# Reading a minibinder interface on a Rap1a immunity protein domain

The surface covered by this binder is a stretch of helices and adjoining loops, mixing aromatic, aliphatic and polar side chains. It belongs to a Rap1a immunity protein domain-containing protein from an unclassified Synechococcus. The 84-residue minibinder meets it mainly through its second and third helices.

Target sequence: MRNQSIKTLALLGGLLLATTTAKAENPYDPNSYWFGFTAGAGATLCQSVKAGIISKANGVSVFDGIRESFETDPKITEFKDDFLVAFQILKKSPDCNGVIE

Starting binder: MKDLIDKIDEVNELQERIEKKIDSESKEEKKEYKKLAKIGNALKAIVRAGEPYDPKFFENFEKKISDVFKEWIEKLKKILKALQ

The two are predicted to dock like this:
Amino acid sequence: MRNQSIKTLALLGGLLLATTTAKAENPYDPNSYWFGFTAGAGATLCQSVKAGIISKANGVSVFDGIRESFETDPKITEFKDDFLVAFQILKKSPDCNGVIE
Amino acid sequence: MKDLIDKIDEVNELQERIEKKIDSESKEEKKEYKKLAKIGNALKAIVRAGEPYDPKFFENFEKKISDVFKEWIEKLKKILKALQ
């Protein structure tokens, strides 16, 4: 394997999601975690659609699955407000036009 | 869950094969692949970020995420064929 830098970038991609959840500085603040997960996952889906990596329909479908989980999963529905804050930020992104509305 | 893991493993294998061949391409083609790979690697991070907190969270949309990786695999296969 030539590219340890590409493996490092893959770890940094995961670290970006962890960095988003680590805005609260503590290992697992659930509010910061679910905000960061939603924002990071949503941004990634939007960028994936824009880059032609995945279809718009599948980007919409995955994000709708995330939304539905916050509405129906008793373990995380208490963090729906954190989801909604991330959702409003994602709606403003031009990259998310047609994917997150 | 096992099907999604198999797809992620296939992504990793395809990326390795592309990386071996991409060095002989133009700087522009290498740069374009690296942009796509960065985004694709972030897709893998979505799966890993959700798993420790709530395994049932992923059961609700595992098939949907698996379909995303299926599309990424098809994109990688096209890139690899173009490097022939």
């Amino acid at each position: 394997m030539r590219n340890q830098s590409i493996k490092t970038l893959a770890l940094l991609g995961g670290l970006l999601l962890a960095t988003t959840t680590a805005k609260a500085e503590n290992p697992y603040d659930p509010n910061s975690y679910w905000f960061g997960f939603t924002a990071g996952a949503g941004a990634t889906l939007c960028q994936s659609v824009k880059a032609g990596i995945i279809s718009k329909a599948n980007g919409v479908s995955v994000f709708d699955g995330i939304r539905e989980s916050f509405e129906t999963d008793p373990k995380i529905t208490e963090f729906k407000d954190d989801f909604l804050v991330a959702f409003q930020i994602l709606k403003k992104s031009p990259d998310c036009n047609g994917v997150i509305e | 869950m096992k099907d999604l893991i198999d797809k992620i493993d296939e992504v990793n294998e395809l990326q390795e094969r592309i990386e071996k061949k991409i060095d002989s391409e133009s700087k522009e083609e290498k740069k374009e692949y690296k942009k796509l790979a960065k985004i694709g690697n972030a897709l893998k991070a979505i799966v890993r970020a959700g798993e420790p907190y709530d395994p049932k969270f992923f059961e609700n949309f595992e098939k949907k995420i698996s379909d995303v990786f299926k599309e990424w695999i098809e994109k990688l296969k096209k890139i690899l064929k173009a490097l022939q």

All structures and outcomes here are computed, and none has been confirmed by experiment. Each trial modifies the baseline, the best design so far, and is compared with it.

## Trial 1

Is K64E/E71D predicted to impair binding? Yes, severely. In binder helix 3, Lys64 lies against target Ser61 and Val62, while Glu71 hydrogen-bonds to target Ser55 and Asn58. With one charge reversed and the other side chain shortened, no reliable pose emerges, and neither substitution can be singled out.

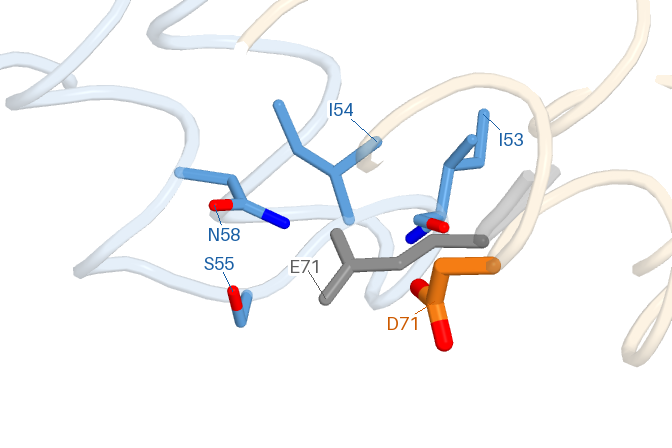
E71D overlaid on the earlier pose, with the old side chain gray, the new one orange and target Ile53, Ile54, Ser55 and Asn58 blue. Dashes in these pictures mark polar contacts in a single prediction; the discussion ignores those that don't recur across predictions.

## Trial 2

What is the predicted consequence of A42N? Enhanced binding. In helix 2, asparagine rests against target Thr44 as alanine did, and binder Lys64 gains contact with target Gly65. A larger polar side chain may suit the threonine, though no new hydrogen bond appears. A42N joins the baseline.

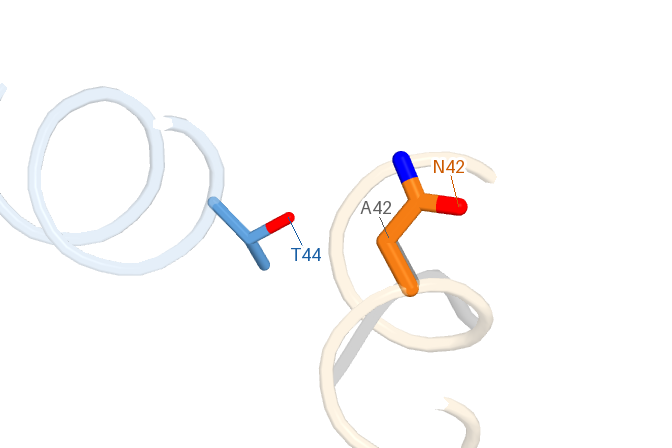
A42N beside target Thr44.

## Trial 3

Is modelled binding worse or better with L36A/V68L? Much worse. Binder Leu36 in helix 2 covers target Ile53, and binder Val68 in helix 3 fits against target Ile54 and Asn58. The variant has no dependable pose. Lost hydrophobic cover, crowding by the larger leucine, or both could be responsible.

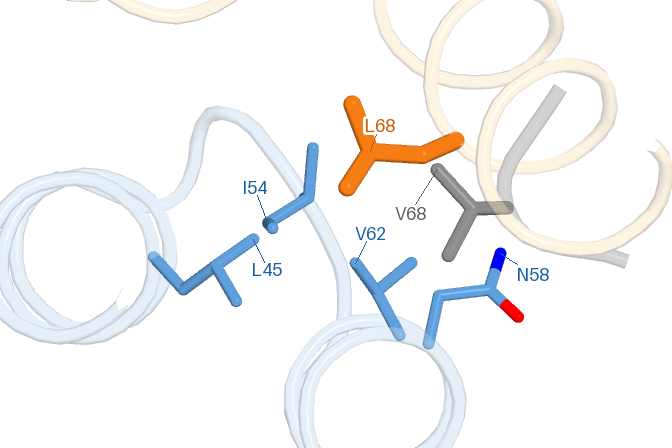
V68L among target Leu45, Ile54, Asn58 and Val62.

## Trial 4

Does the I39D variant lose predicted affinity? Yes, a great deal. Binder Ile39 in helix 2 sits against target Ser48 and Ile53, which aspartate only grazes, and binder Leu43 loses target Thr44. A short, charged side chain is probably a poor cover for this uncharged patch.

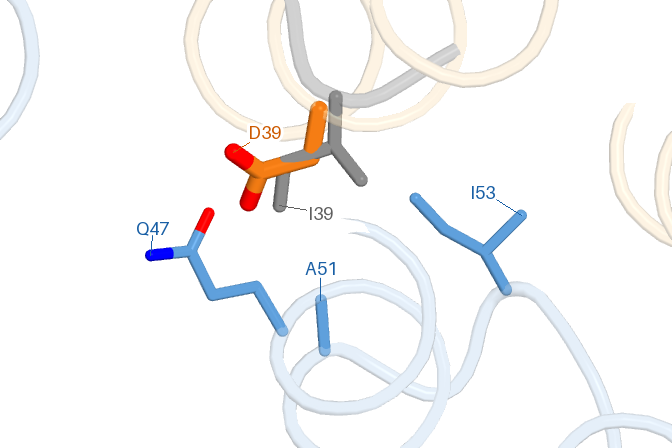
I39D near target Gln47, Ala51 and Ile53, with the old binder overlaid on the new pose.

## Trial 5

In what direction, if any, does F57V/I65T move predicted binding? Sharply downward. Binder Phe57 in helix 3 nestles among target Trp34, Phe37, Ser69 and Ile76, while binder Ile65 meets target Val62. Both substitutions remove hydrophobic surface, which may explain why the variant cannot be placed with confidence.

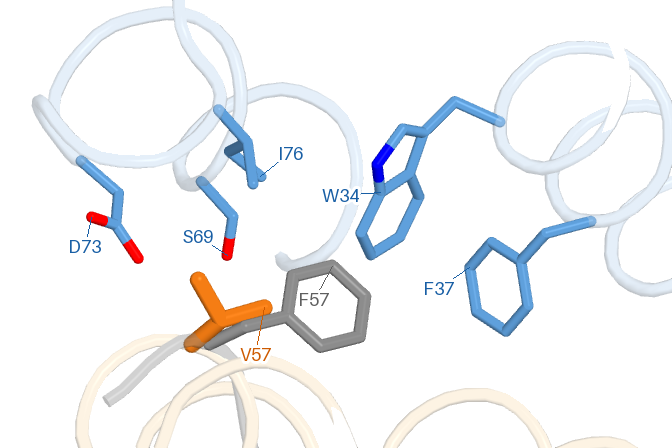
F57V overlaid on the earlier pose near target Trp34, Phe37 and Ile76.

## Trial 6

Is D54Y expected to impair binding? Yes, greatly. Asp54, in a binder loop, touches target Lys75 and lies near the like charge of target Asp73. Tyrosine removes that repulsion but finds no stable contact. The binder's own Lys75 gains contacts with target Gly52 and Ile53, evidently without compensating.

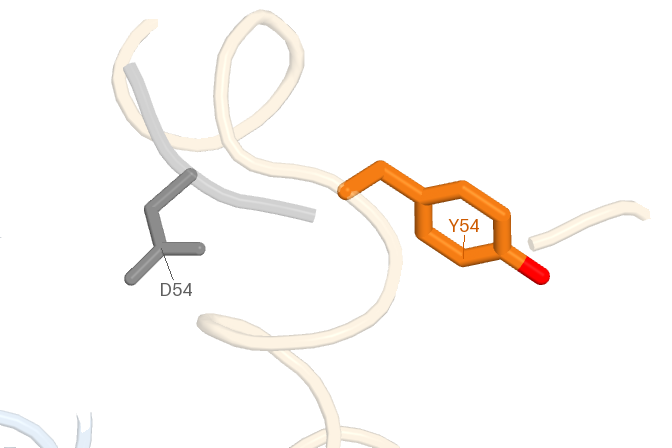
D54Y with the old binder overlaid on the new pose and no target residue close enough to draw.

## Trial 7

What does L43S/F57L mean for predicted binding? A large reduction, with no trustworthy pose. Serine removes most of the side chain that binder Leu43 sets against target Thr44. Leucine keeps binder position 57 hydrophobic but offers no ring to target Trp34 and Phe37. Either loss could matter.

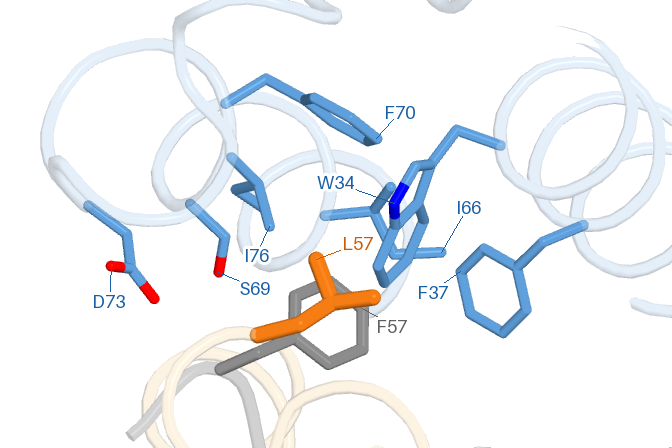
F57L overlaid on the earlier pose near target Trp34, Phe37, Ile66 and Ile76.

## Trial 8

Is computed binding worse or better with I39Y/K64V? Far worse, and the pose is uncertain. Tyrosine may be too bulky where binder Ile39 meets target Ser48 and Ile53. Valine lacks the reach and charge of binder Lys64, which runs along target Ser61, Val62 and Gly65. Their effects cannot be separated.

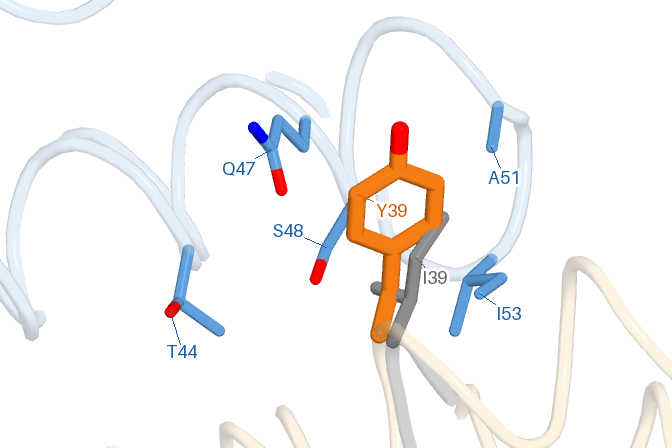
I39Y overlaid on the earlier pose near target Gln47, Ser48 and Ile53.

## Trial 9

Does the D67N/E71D variant lose predicted affinity? No, it gains affinity. In helix 3, binder Asp67 only skims target Asn58, whereas Asn67 makes a backbone hydrogen bond to it. Binder Asp71 packs less widely than glutamate but keeps the hydrogen bonds to target Ser55 and Asn58. Elsewhere, binder Val68 gains target Val62, and binder Asn60 loses a hydrogen bond to target Ser69.

Both substitutions enter the baseline and share the credit. Since Asp71 is tolerated here, K64E becomes the likelier cause of the loss in trial 1.

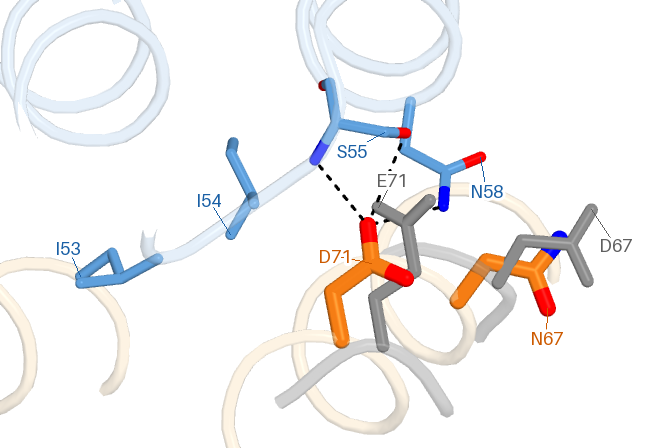
D67N/E71D beside target Ile54, Ser55 and Asn58.

## Trial 10

Which way, if at all, does A45F/D54Y move predicted binding? Downward. Binder position 45 in helix 2 has no lasting target contact with either side chain. Binder Tyr54 trades target Lys75 for Trp34 and Ile76, and the pose shifts. Helix 2 gains contacts with target Tyr33 and Ala41, but binder Ile39 and Asn42 lose theirs with target Ser48, Ile53 and Thr44.

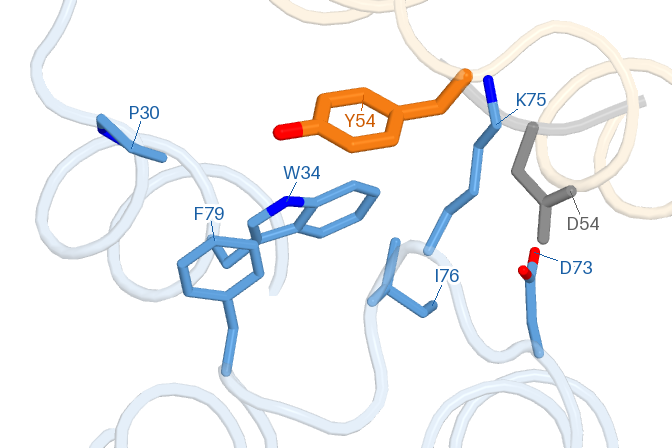
D54Y near target Trp34, Asp73, Lys75 and Ile76.

## Trial 11

On this baseline, is D54Y alone predicted to impair binding? Yes, severely. The tyrosine now lies against target Tyr33, Trp34, Lys75 and Ile76, but the binder shifts again. Its Ile39 leaves target Ile53, and its Asn42 and Ile46 leave target Thr44. The new aromatic contacts seem to come at the expense of helix 2.

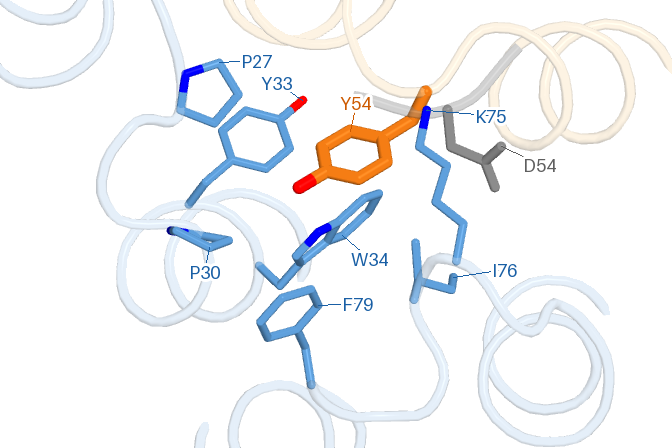
D54Y near target Tyr33, Trp34, Lys75 and Ile76.

## Trial 12

What is the expected effect of D23N? Reduced binding. Binder position 23 lies in helix 1 and has no consistent target contact before or after losing its charge. Binder Val68 slips off target Val62, but the contacts do not explain why.

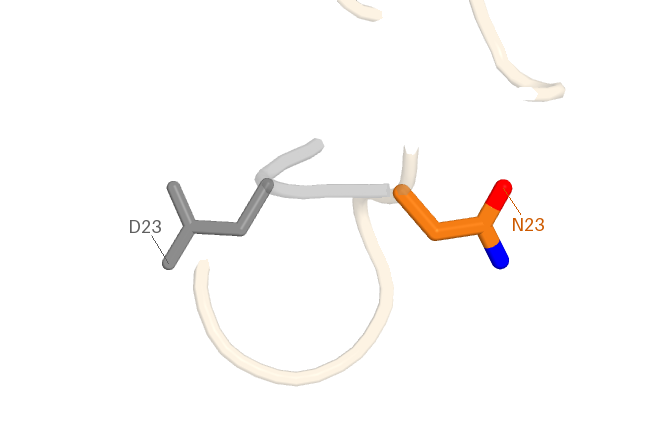
D23N, with no target residue close enough to draw.

## Trial 13

Is predicted binding worse or better with A45F/N60R? Neither; it is about the same, so the baseline stays. Binder Phe45 again finds no steady partner. In helix 3, Asn60 only brushes target Ser69 and Asp73, while the longer, positive Arg60 forms a salt bridge with Asp73. Binder Lys64 loses its salt bridge to target Glu68, perhaps cancelling the gain.

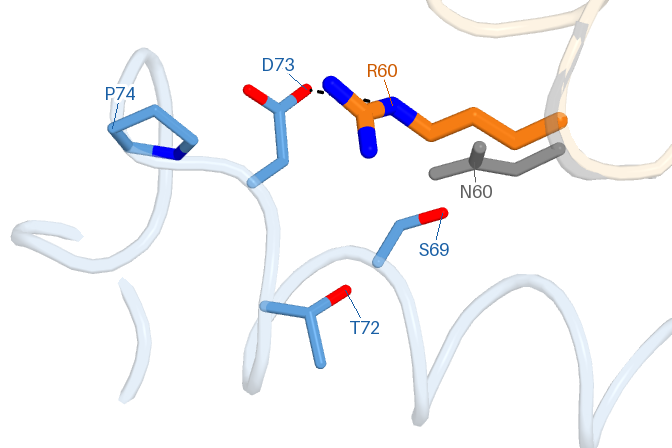
N60R near target Ser69 and Asp73, with the old binder overlaid on the new pose.

## Trial 14

Does the I65T variant lose computed affinity? Yes, a large amount. Threonine still touches target Val62, but it brings a hydroxyl and less hydrocarbon to a nonpolar partner, a likely reason for the loss. Binder Phe61 also moves from target Gly65 to Phe37. This substitution could account for much of the loss in trial 5.

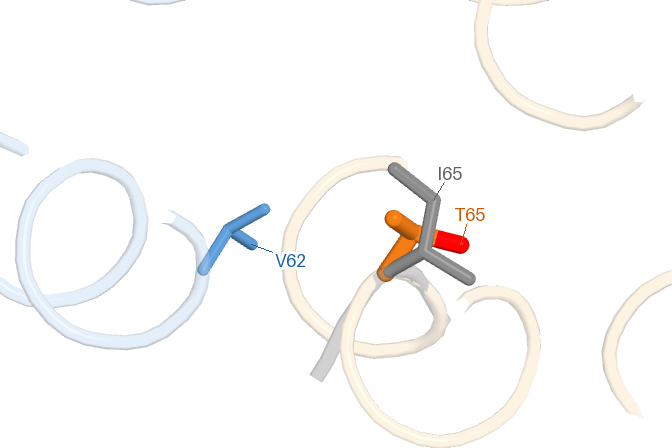
I65T beside target Val62, with the old binder overlaid on the new pose.

## Trial 15

In what direction, if any, does Y53P/V68L move modelled binding? Steeply downward, leaving no credible pose. Proline removes the ring that binder Tyr53 lays against target Tyr33 and Trp34, and may distort the end of helix 2. Binder Leu68 may crowd target Ile54, Asn58 and Val62. As in trial 3, V68L is not tested alone.

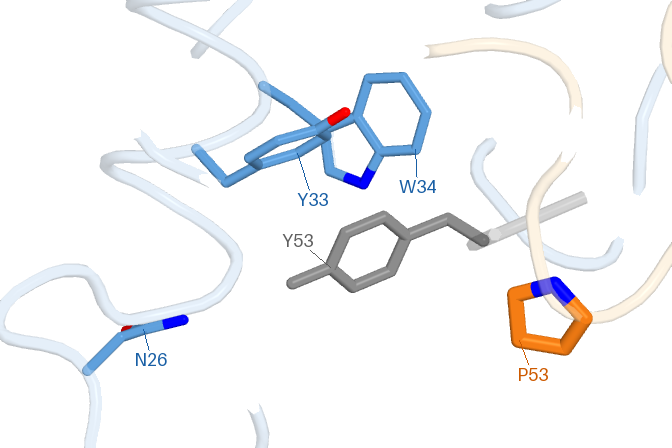
Y53P overlaid on the earlier pose near target Asn26, Tyr33 and Trp34.

## Trial 16

Is I39L/A49E predicted to impair binding? Yes, heavily. Binder Leu39 keeps target Ile53 but loses Gln47 and Ser48, suggesting that branching matters. Further along helix 2, Ala49 touches target Phe37 and makes a backbone hydrogen bond to target Tyr33, whereas Glu49 only grazes Tyr33. Helix 3 also loses contacts, including the salt bridge to target Glu68. Either substitution may contribute.

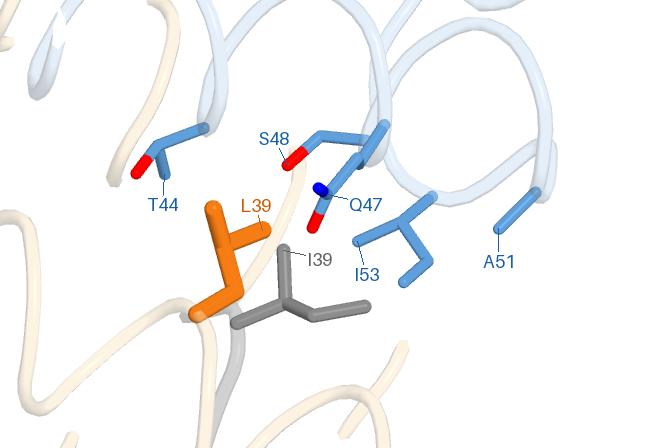
I39L near target Gln47, Ser48 and Ile53.

## Trial 17

What is the predicted consequence of N60R/F61N? Enhanced binding. Binder Arg60 forms a salt bridge with target Asp73 and a hydrogen bond to target Ser69, where asparagine made only glancing contact. Binder Asn61 lies against target Gly65, as phenylalanine did. Binder Phe57 gains target Ile66, while binder Ala49 loses target Tyr33 and Phe37.

The pair joins the baseline. N60R brought no gain alongside A45F, so the smaller residue at position 61 may help the arginine settle, but neither substitution is tested alone.

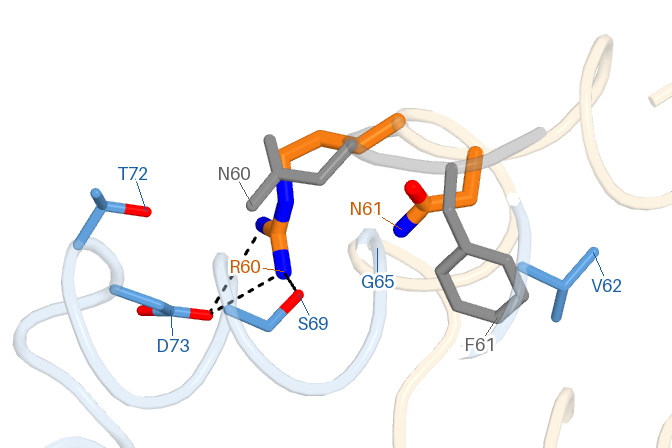
N60R/F61N near target Gly65, Ser69 and Asp73.

## Trial 18

Is expected binding worse or better with D54Y/W72Y? Much worse. Binder Tyr54 spreads across target Tyr33, Trp34, Lys75 and Ile76 and hydrogen-bonds to Trp34, but the pose shifts and binder Ile39 loses target Gln47 and Ser48. In helix 3, Tyr72 still touches target Ile53 but lacks the backbone hydrogen bond that Trp72 made to it. The shift echoes earlier D54Y variants, though W72Y may add to the cost.

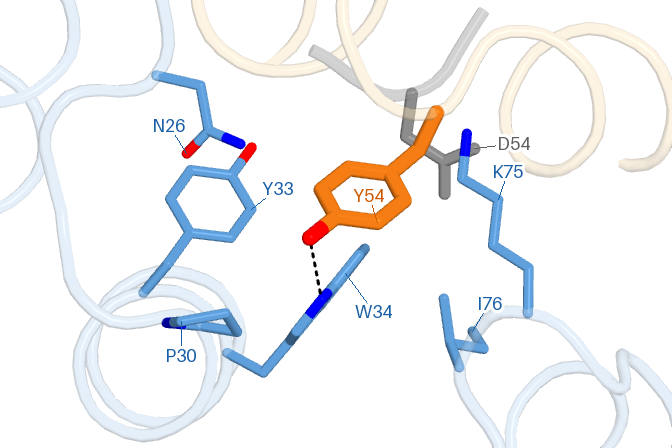
D54Y near target Tyr33, Trp34, Lys75 and Ile76.

## Trial 19

Does the A49E variant lose predicted affinity? Yes, it does. Binder Ala49 now only skims target Leu17, Thr20 and Thr21, and glutamate holds no steady contact. An unpaired charge may be unfavorable here, but such faint contacts explain little.

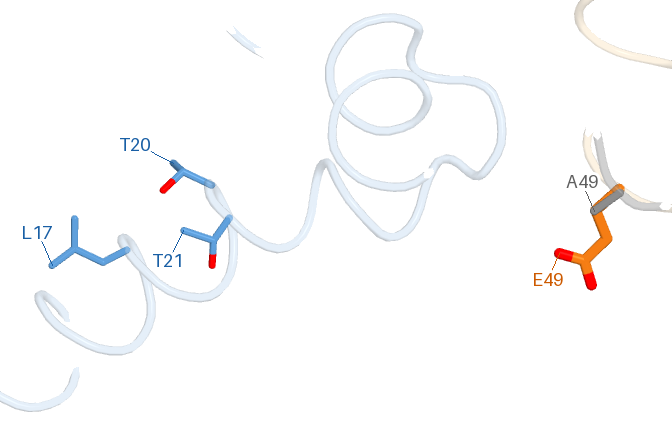
A49E near target Leu17, Thr20 and Thr21.

## The best design

The best design comes from trial 17 and carries A42N/N60R/F61N/D67N/E71D. Its interface is modelled with confidence, and its predicted binding is far better than that of the starting binder.

Final binder: MKDLIDKIDEVNELQERIEKKIDSESKEEKKEYKKLAKIGNNLKAIVRAGEPYDPKFFERNEKKISNVFKDWIEKLKKILKALQ

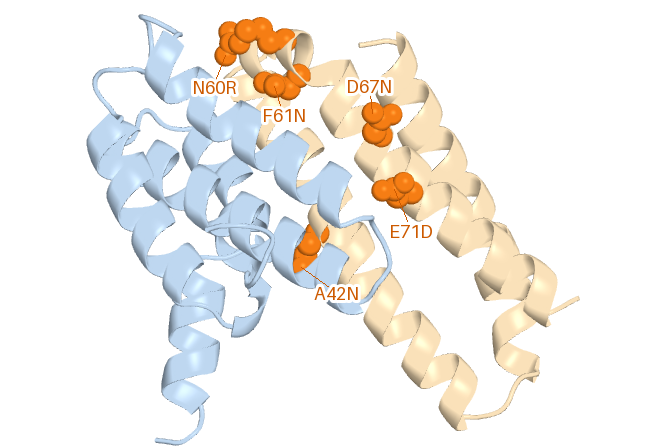
The final complex, with the target pale blue, the binder pale orange and side chains that differ from the start as orange spheres.

## What this target wants from a binder

The predictions favor a hydrophobic core. The clearest cases are binder Ile39 against target Gln47, Ser48 and Ile53, and binder Ile65 against target Val62. They also favor keeping aromatic binder Tyr53 and Phe57 against target Tyr33, Trp34 and Phe37, along with binder Leu36, Leu43, Val68 and Trp72, although these were changed only in pairs.

Around that core, they favor well-matched polar side chains. Binder Asn42 meets target Thr44, and binder Asn67 and Asp71 hydrogen-bond at target Ser55 and Asn58. Binder Arg60 and Lys64 pair with target Asp73 and Glu68, with Asn61 lying against target Gly65.

On the binder, the predictions argue against aspartate at 39, threonine at 65, glutamate at 49 and, less explicably, asparagine at 23. They consistently disfavor tyrosine in place of Asp54, whose new contacts, when they form, come with a shifted pose and lost contacts along helix 2.